# Mutating a minibinder against a Chloroflexota peptidyl-prolyl cis-trans isomerase

Target sequence: MSPEKLGQNPQTADTVLVHYTGTLENGEQFDSSIDREPLEFVIGTEQVIKGFEEGVKSLVIGETKTIRLEPEDAYGEWTEALLIKTPAEPLPPGMGVGAKLQLQNGQIVVIYEITDEHITLDANHELAGKVLIFELTLVDINP

Starting binder: GFRDFLRELGKEFGLTEDIIEKILEINAKAPEDQALHMRGKKLLEKNGFSDKEIFDILKRAVKYLIMNSHAFFQ

Here is the predicted structure of the unmutated complex.
């Protein structure tokens, strides 16, 4: 570990390694890196949500902080603009309202409504409208 | 593709080529989440579109992307 970077905050274009645990306001964990390799991303490239990146930029190597993100700094509010009606089609066996579908581009949508004429897909992120609490540890800068 | 779709949509709503390029950049960086809606909304607000226009534009853009992505319905 280079001594020069130990007291520095990450800057734009730096590659960072970060461990995190994300929980909802009710304490339910929705994601964690603790059992995996640290998350690697480049500052300033919009690879992660705004509030997460800002939280990481406030750390020095080895520091742990807990941050609280309102939806506007996370995945946004749930919106009807992301409810998409499609023509009714036969669904795979066992699929109904609430089922998750993975699209070809990797995107996950949820079946919101089924009628004789339409299937409505919900493309909101599952964390839309949620306050997110992250415990962040900056593992390294520019490893 | 999506660029041509946005150009046709732009004829209806007055999207400039500059706005279309920025929408494409947003979508390319985060294709699987709400980034298009969140960042696209802010972009269109900054460029003077009404709330109704923004809702309609982004709903149609997201629908296009979803309809061109669900091959398992074929």
């Amino acid at each position: 570990m280079s001594p020069e970077k130990l007291g520095q905050n990450p800057q734009t274009a730096d590659t960072v390694l970060v461990h995190y645990t994300g929980t909802l306001e009710n304490g339910e964990q929705f994601d964690s890196s603790i059992d995996r390799e640290p998350l690697e991303f480049v500052i300033g490239t919009e690879q992660v949500i705004k509030g997460f990146e800002e939280g990481v930029k406030s750390l020095v190597i080895g520091e742990t902080k807990t941050i609280r993100l309102e939806p506007e700094d996370a995945y946004g509010e749930w919106t009807e603009a992301l409810l998409i009606k499609t023509p009714a089609e036969p669904l795979p066996p066992g699929m109904g309202v609430g089922a998750k579908l993975q699209l070809q581009n990797g995107q996950i949508v949820v079946i919101y409504e089924i009628t004789d004429e339409h299937i409505t897909l919900d493309a909101n992120h599952e964390l839309a409208g949620k306050v997110l609490i992250f415990e962040l540890t900056l593992v390294d800068i520019n490893p | 593709g999506f660029r041509d779709f946005l150009r046709e949509l732009g004829k209806e709503f007055g999207l400039t080529e500059d706005i279309i390029e920025k929408i494409l950049e947003i979508n390319a960086k985060a294709p699987e989440d709400q980034a298009l809606h969140m960042r696209g909304k802010k972009l269109l607000e900054k460029n003077g579109f009404s709330d109704k226009e923004i809702f309609d534009i982004l709903k149609r853009a997201v629908k296009y992307l979803i309809m061109n992505s669900h091959a398992f319905f074929q």

All structures and binding effects here are computed predictions that experiments would have to confirm.

## Leucine in place of Val62

The first candidate, with leucine in place of the binder's Val62, outperformed the starting design in silico and became the parent. Valine in helix 4 had packed against target Leu82 and Ile84, whereas leucine kept only Ile84. The pose shifted, and binder Arg39 gained a hydrogen bond to the target's Glu46 backbone, so the benefit may have come from reseating the binder.

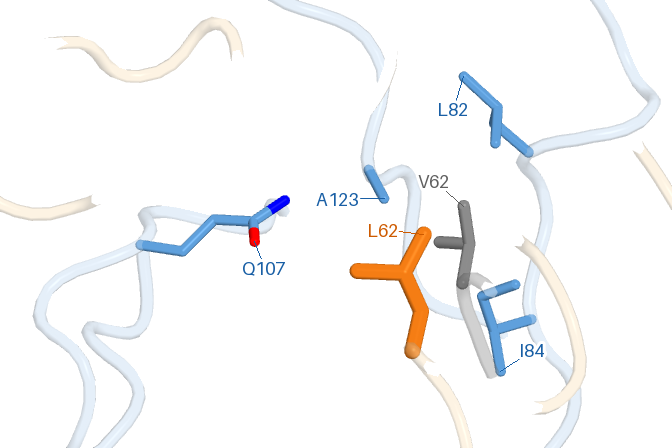
Position 62 changing from valine (old, gray) to leucine (new, orange), with target residues (blue) including Leu82 and Ile84. In every panel, a dashed line is a polar contact in that particular model; the text follows the consensus of the predictions, so the two can differ.

## Leucine in place of Pro31

Leucine in place of the binder's Pro31 underperformed badly in silico. This loop proline had only grazed target Asn105, yet the mutant had no reliable pose. Proline restricts the backbone, so its contribution may have been to shape the loop.

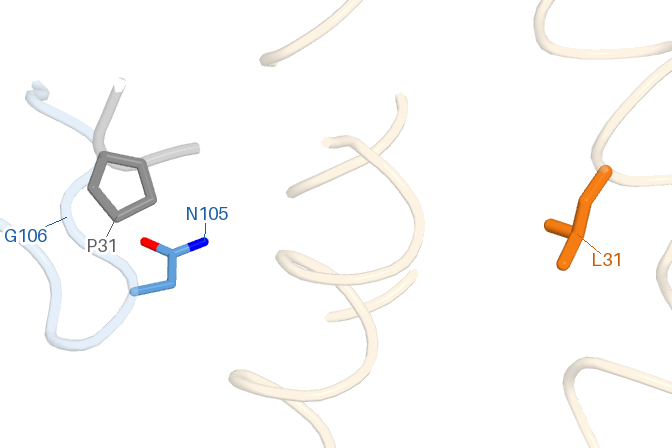
Leucine in place of Pro31, overlaid on the parent's pose by target Asn105 and Gly106.

## Threonine in place of Ala71

Threonine in place of the binder's Ala71 matched the parent in silico and was not kept. Alanine in this strand had made no consistent target contact, and threonine merely brushed target Gln102 and Leu103, apparently too lightly to matter.

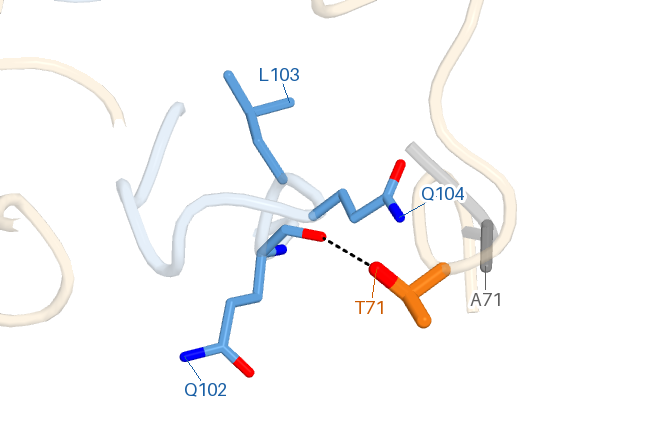
Threonine in place of Ala71, with target Gln102, Leu103 and Gln104.

## Asparagine in place of Asp33

With asparagine in place of the binder's Asp33, the candidate outperformed the parent in silico and replaced it. Aspartate in helix 3 had lacked a steady partner. In a shifted pose, asparagine packed against target Leu82 and hydrogen-bonded to target Gln107. A neutral side chain is probably easier to bury beside leucine than a charged one.

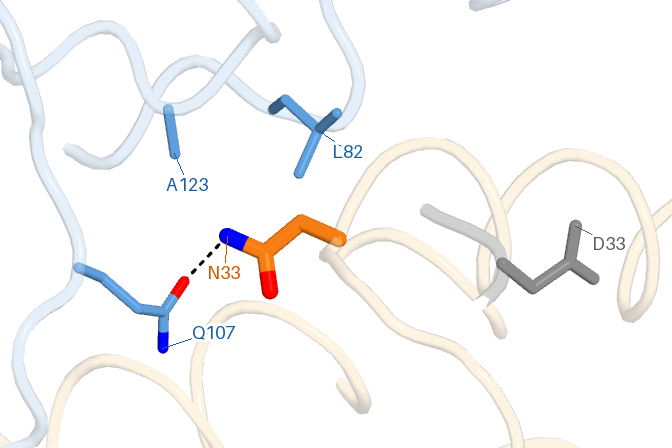
Asparagine in place of Asp33, with the old binder overlaid on the new pose by target Leu82, Gln107 and Ala123.

## Valine in place of His37

Valine in place of the binder's His37 fell far short of the parent in silico. Histidine in helix 3 had rested on target Thr79; with valine, no dependable pose emerged. Valine is shorter and less suited to helices, and either property could have contributed.

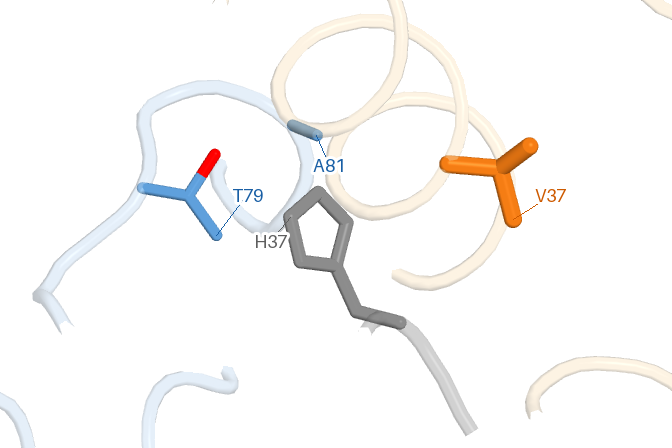
Valine in place of His37, overlaid on the parent's pose by target Thr79 and Ala81.

## Asparagine in place of Gln34

Asparagine in place of the binder's Gln34 outperformed the parent in silico and was carried forward. Glutamine had hydrogen-bonded to target Asn124 and the backbone of Glu77 and His125. Asparagine gave up Glu77, kept the others and also packed against Asn124, while binder Asn33 gained a bond to the target's Ala123 backbone. The shorter amide seemingly let helix 3 fit this loop more snugly.

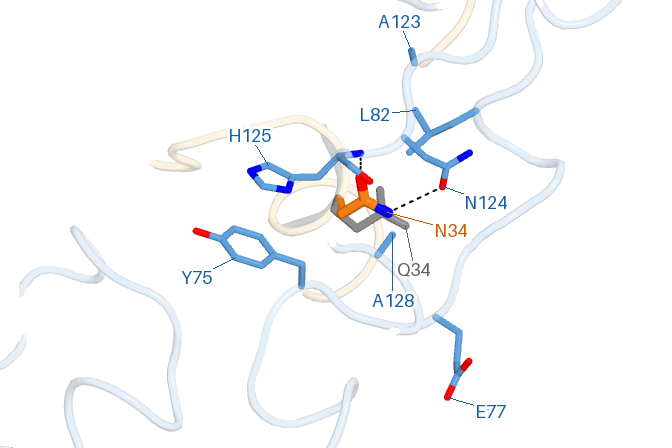
Asparagine in place of Gln34, with target residues including Glu77, Asn124 and His125.

## Asparagine in place of Lys59

Asparagine in place of the binder's Lys59 made no appreciable difference in silico, and the parent stayed. Lysine in helix 4 had packed on target Ala81 and hydrogen-bonded to the backbone of Glu80 and Leu83. Asparagine bonded to the backbone of Ala81 and Leu83, suggesting that a positive charge was dispensable.

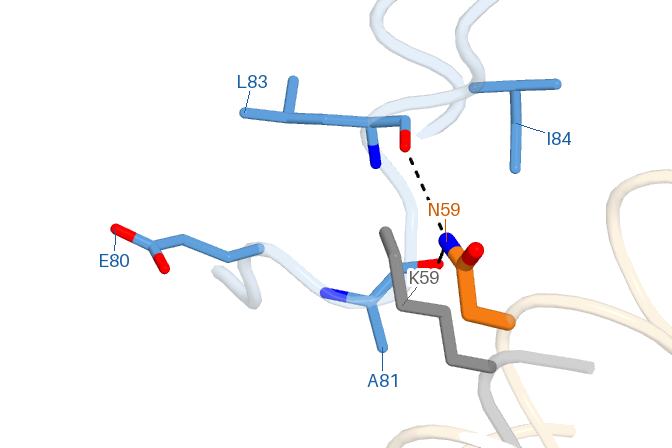
Asparagine in place of Lys59, with target Glu80, Ala81, Leu83 and Ile84.

## Arginine in place of Lys59, isoleucine in place of Ala71

Combining arginine in place of the binder's Lys59 with isoleucine in place of Ala71 gave a candidate that underperformed in silico. Arginine lost lysine's backbone bonds and only skimmed target Ala81. Isoleucine lost the packing on target Leu103 that alanine had by then acquired. Either loss could have mattered.

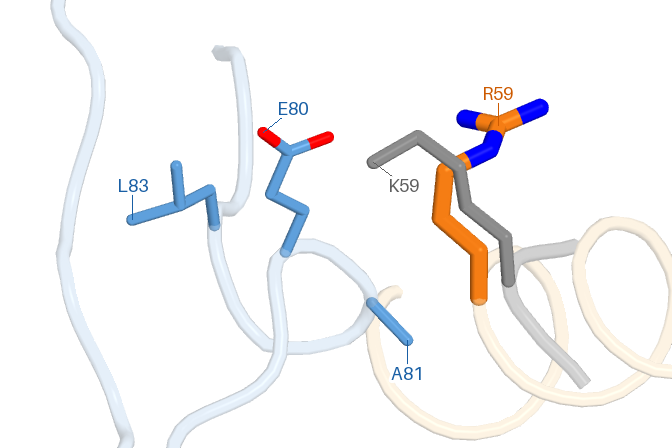
Arginine in place of Lys59, with target Glu80, Ala81 and Leu83.

## Aspartate in place of Asn34

Aspartate in place of the binder's Asn34 underperformed severely in silico. Asparagine had bonded to target Asn124 and the His125 backbone, but the mutant could not be placed with confidence. Aspartate has nearly the same shape, so its charge or inability to donate hydrogen bonds was the likely cause.

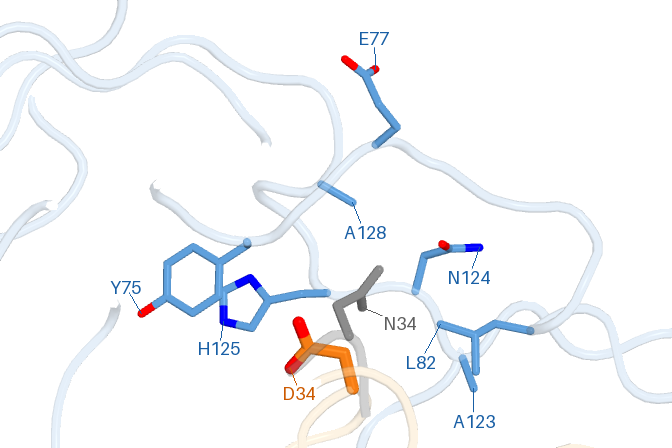
Aspartate in place of Asn34, with target residues including Asn124 and His125.

## Isoleucine in place of Met38

The parent far outperformed, in silico, a candidate with isoleucine in place of the binder's Met38. Methionine in helix 3 had lain against target Tyr75 and Gly76, which isoleucine scarcely reached. Hydrophobicity alone seemed insufficient without a long, flexible side chain.

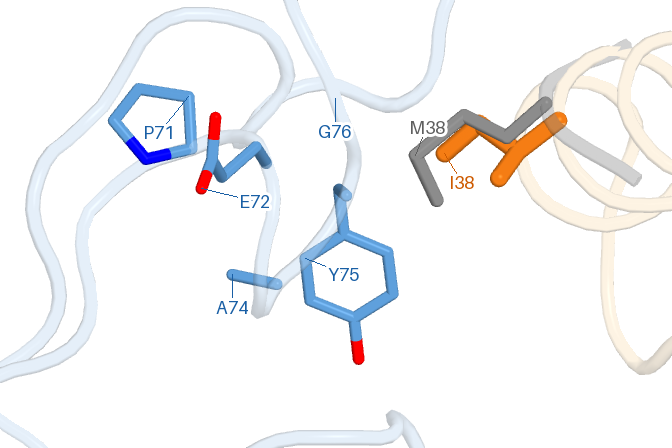
Isoleucine in place of Met38, with target residues including Tyr75 and Gly76.

## Arginine in place of Lys59

On its own, arginine in place of the binder's Lys59 underperformed by a wide margin in silico. It bonded to the backbone of target Ala81 and Leu83 and packed on Ile84, but the pose moved and binder Asn33 lost target Leu82 and Gln107. The bulkier side chain may have been hard to accommodate without sacrificing contacts elsewhere.

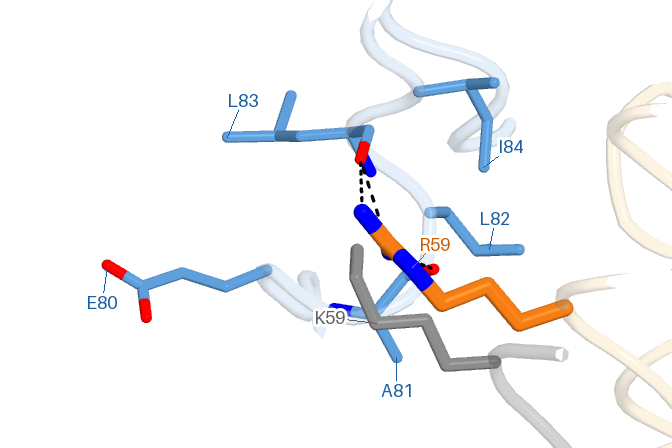
Arginine in place of Lys59, with target Glu80 through Ile84.

## Phenylalanine in place of Asn33

Phenylalanine in place of the binder's Asn33 performed on a par with the parent in silico and was not adopted. The ring packed against target Leu82, Leu103, Gln107 and Ala123, and the residue's backbone bonded to Gln107. This broader packing may only have offset the loss of asparagine's side-chain hydrogen bonding.

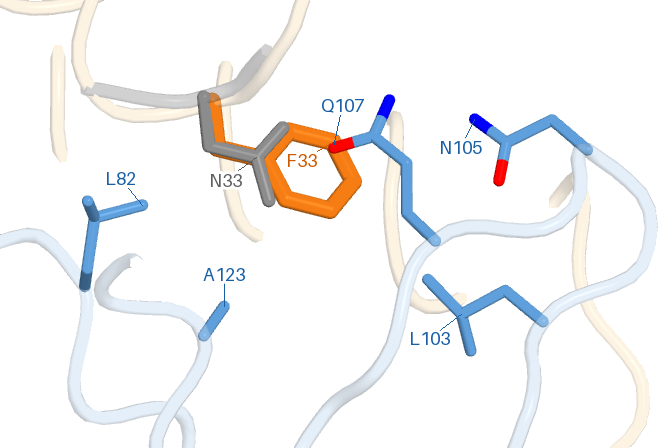
Phenylalanine in place of Asn33, with target residues including Leu82, Leu103, Gln107 and Ala123.

## Arginine in place of Lys29, serine in place of Met38

Arginine in place of the binder's Lys29, together with serine in place of Met38, underperformed heavily in silico. Position 29 in helix 2 traded a glancing contact with target Glu46 for one with Thr45. Serine lost methionine's packing on target Tyr75 and Gly76, and the pose shifted. That loss echoed the isoleucine result, although neither mutation was tested alone.

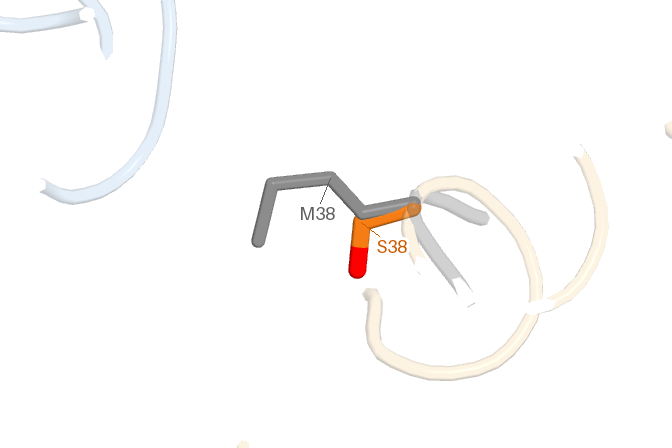
Serine in place of Met38, with the old binder overlaid on the new pose and no target residue near enough to draw.

## Phenylalanine in place of His37, tyrosine in place of Leu62

A candidate with phenylalanine in place of the binder's His37 and tyrosine in place of Leu62 underperformed in silico. Phenylalanine kept target Thr79 and added Ala81. Tyrosine kept target Leu82, leucine's partner in this parent, and added Ile84 and Ala123. Binder Ala71 lost target Leu103, but the contacts did not clearly explain the decline.

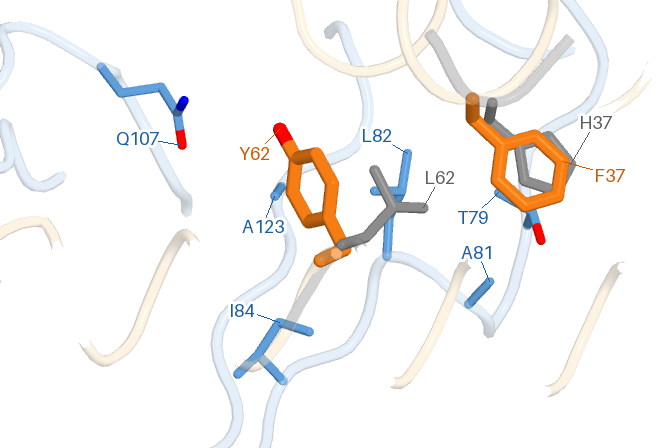
Phenylalanine in place of His37 and tyrosine in place of Leu62, with target residues including Thr79, Ala81, Leu82 and Ile84.

## Serine in place of Ala35, lysine in place of His70

Serine in place of the binder's Ala35, paired with lysine in place of His70, lagged far behind the parent in silico. Neither residue at 35 steadily touched the target. Histidine in the strand had packed on target Gln104, which lysine only grazed, and binder Asn34 lost its bond to target Asn124. The mutations' separate effects remained unresolved.

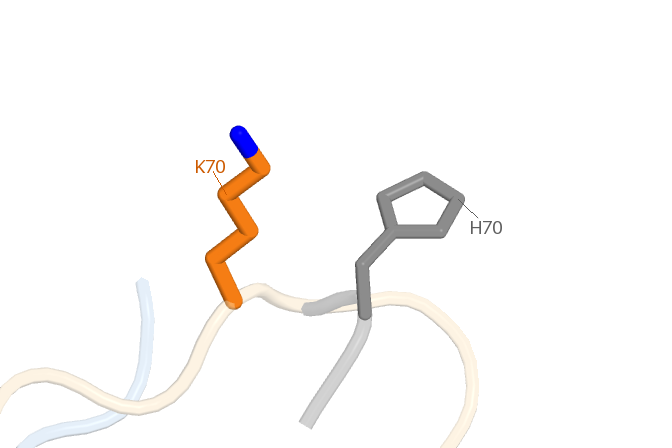
Lysine in place of His70, with the old binder overlaid on the new pose and no target residue within drawing range.

## Phenylalanine in place of Asn33, asparagine in place of Lys59

Together, phenylalanine in place of the binder's Asn33 and asparagine in place of Lys59 outperformed the parent in silico, and both were kept. Phe33 exchanged asparagine's hydrogen bonds for packing across target Leu82, Leu103, Gln107 and Ala123, while Asn59 bonded to the target's Ala81 and Leu83 backbone. Binder Asn34 gained target Leu82 and a bond to the Tyr75 backbone. Each mutation had been neutral alone, so the pair may have seated helices 3 and 4 cooperatively.

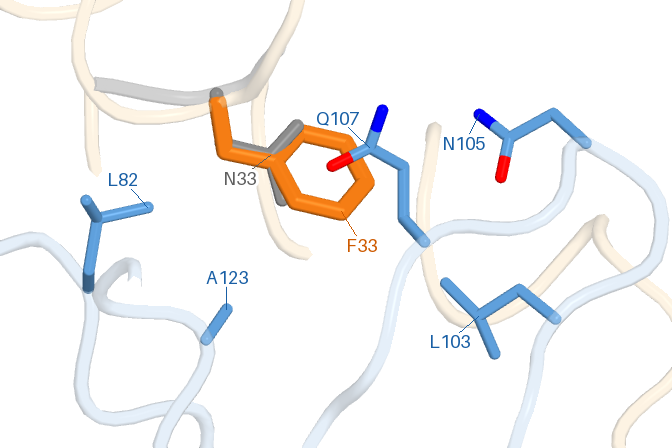
Phenylalanine in place of Asn33 in the double mutant, with target residues including Leu82, Leu103, Gln107 and Ala123.

## Tyrosine in place of Phe72

Tyrosine in place of the binder's Phe72 tied with the new parent in silico and was set aside. It lost side-chain packing on target Gln102 but retained backbone pairing with that residue and packing on Gln104. Strand pairing relies on main-chain atoms, which probably explained the tolerance.

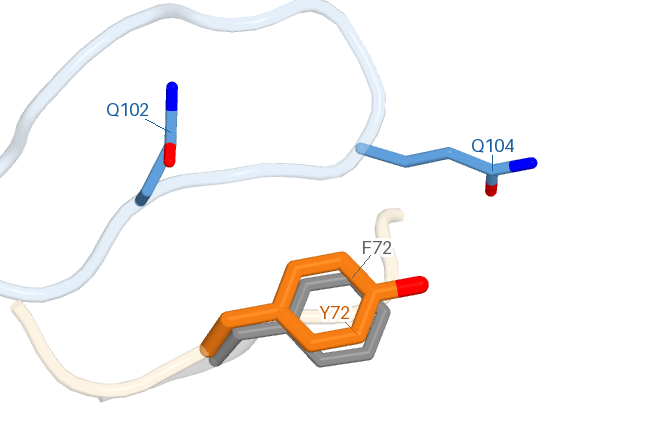
Tyrosine in place of Phe72, with target Gln102 and Gln104.

## Threonine in place of Pro31, phenylalanine in place of Asn34

With threonine in place of the binder's Pro31 and phenylalanine in place of Asn34, the candidate underperformed in silico. Threonine preserved proline's backbone bond to target Gln107. Phenylalanine packed on target Ile49, Tyr75 and His125 but gave up asparagine's hydrogen bonds. That trade was a plausible cause, though it could not be separated from losing proline.

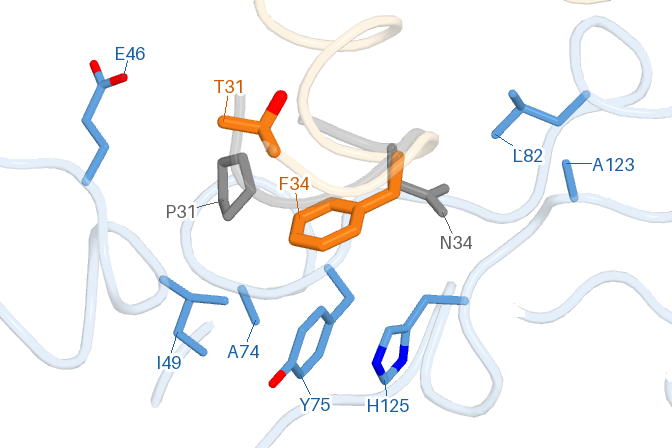
Threonine in place of Pro31 and phenylalanine in place of Asn34, with target residues including Ile49, Tyr75 and His125.

## Tryptophan in place of Phe55

Tryptophan in place of the binder's Phe55 greatly underperformed in silico. Phenylalanine in helix 4 had packed on target Glu80 and Ala81; tryptophan kept only Ala81. Binder Asn34, Asn59 and His70 also lost bonds to the target's backbone, suggesting that the larger ring disturbed the fit well beyond its own site.

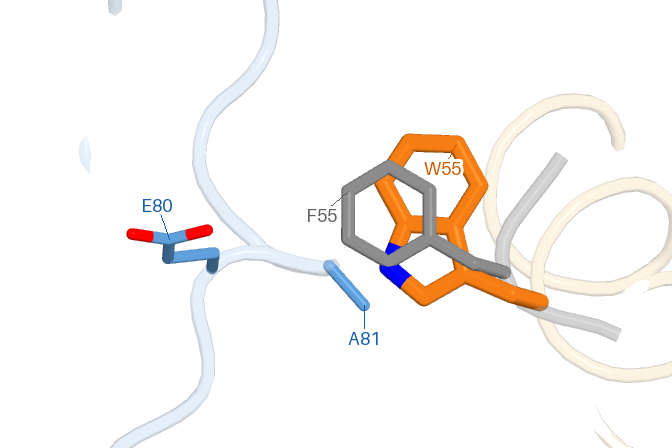
Tryptophan in place of Phe55, with target Glu80 and Ala81.

## The final design

The best design carried Phe33, Asn34, Asn59 and Leu62. It far outperformed the starting binder in silico, with a confidently predicted interface.

Final sequence: GFRDFLRELGKEFGLTEDIIEKILEINAKAPEFNALHMRGKKLLEKNGFSDKEIFDILNRALKYLIMNSHAFFQ

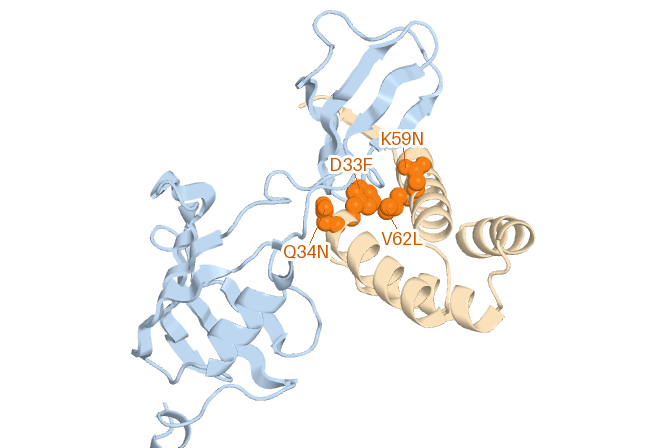
The final complex, with the target pale blue, the binder pale orange and the mutated side chains as orange spheres.

## What this target wants from a binder

The predictions favored nonpolar packing on target Leu82, Ile84 and Leu103, supplied by binder Phe33, Leu62 and Ile66. Around that patch, they favored short, neutral amides: binder Asn34 for the target's Asn124 and the Tyr75 and His125 backbone, and binder Asn59 for the target's Ala81 and Leu83 backbone. Phe33 and Asn59 helped only together.

They also favored retaining binder Pro31 in the loop, His37 on target Thr79, Met38 on target Tyr75 and Gly76, and Phe55 on target Glu80 and Ala81. Binder His70, Phe72 and Gln74 paired backbone to backbone with target Gln104, Gln102 and Lys100, with tyrosine tolerated at binder position 72.

In the binder, the predictions argued against aspartate at 33 or 34, leucine at 31, valine at 37, isoleucine at 38, tryptophan at 55 and arginine at 59. Added bulk tended to be unfavorable when it came at the cost of existing hydrogen bonds elsewhere in the interface.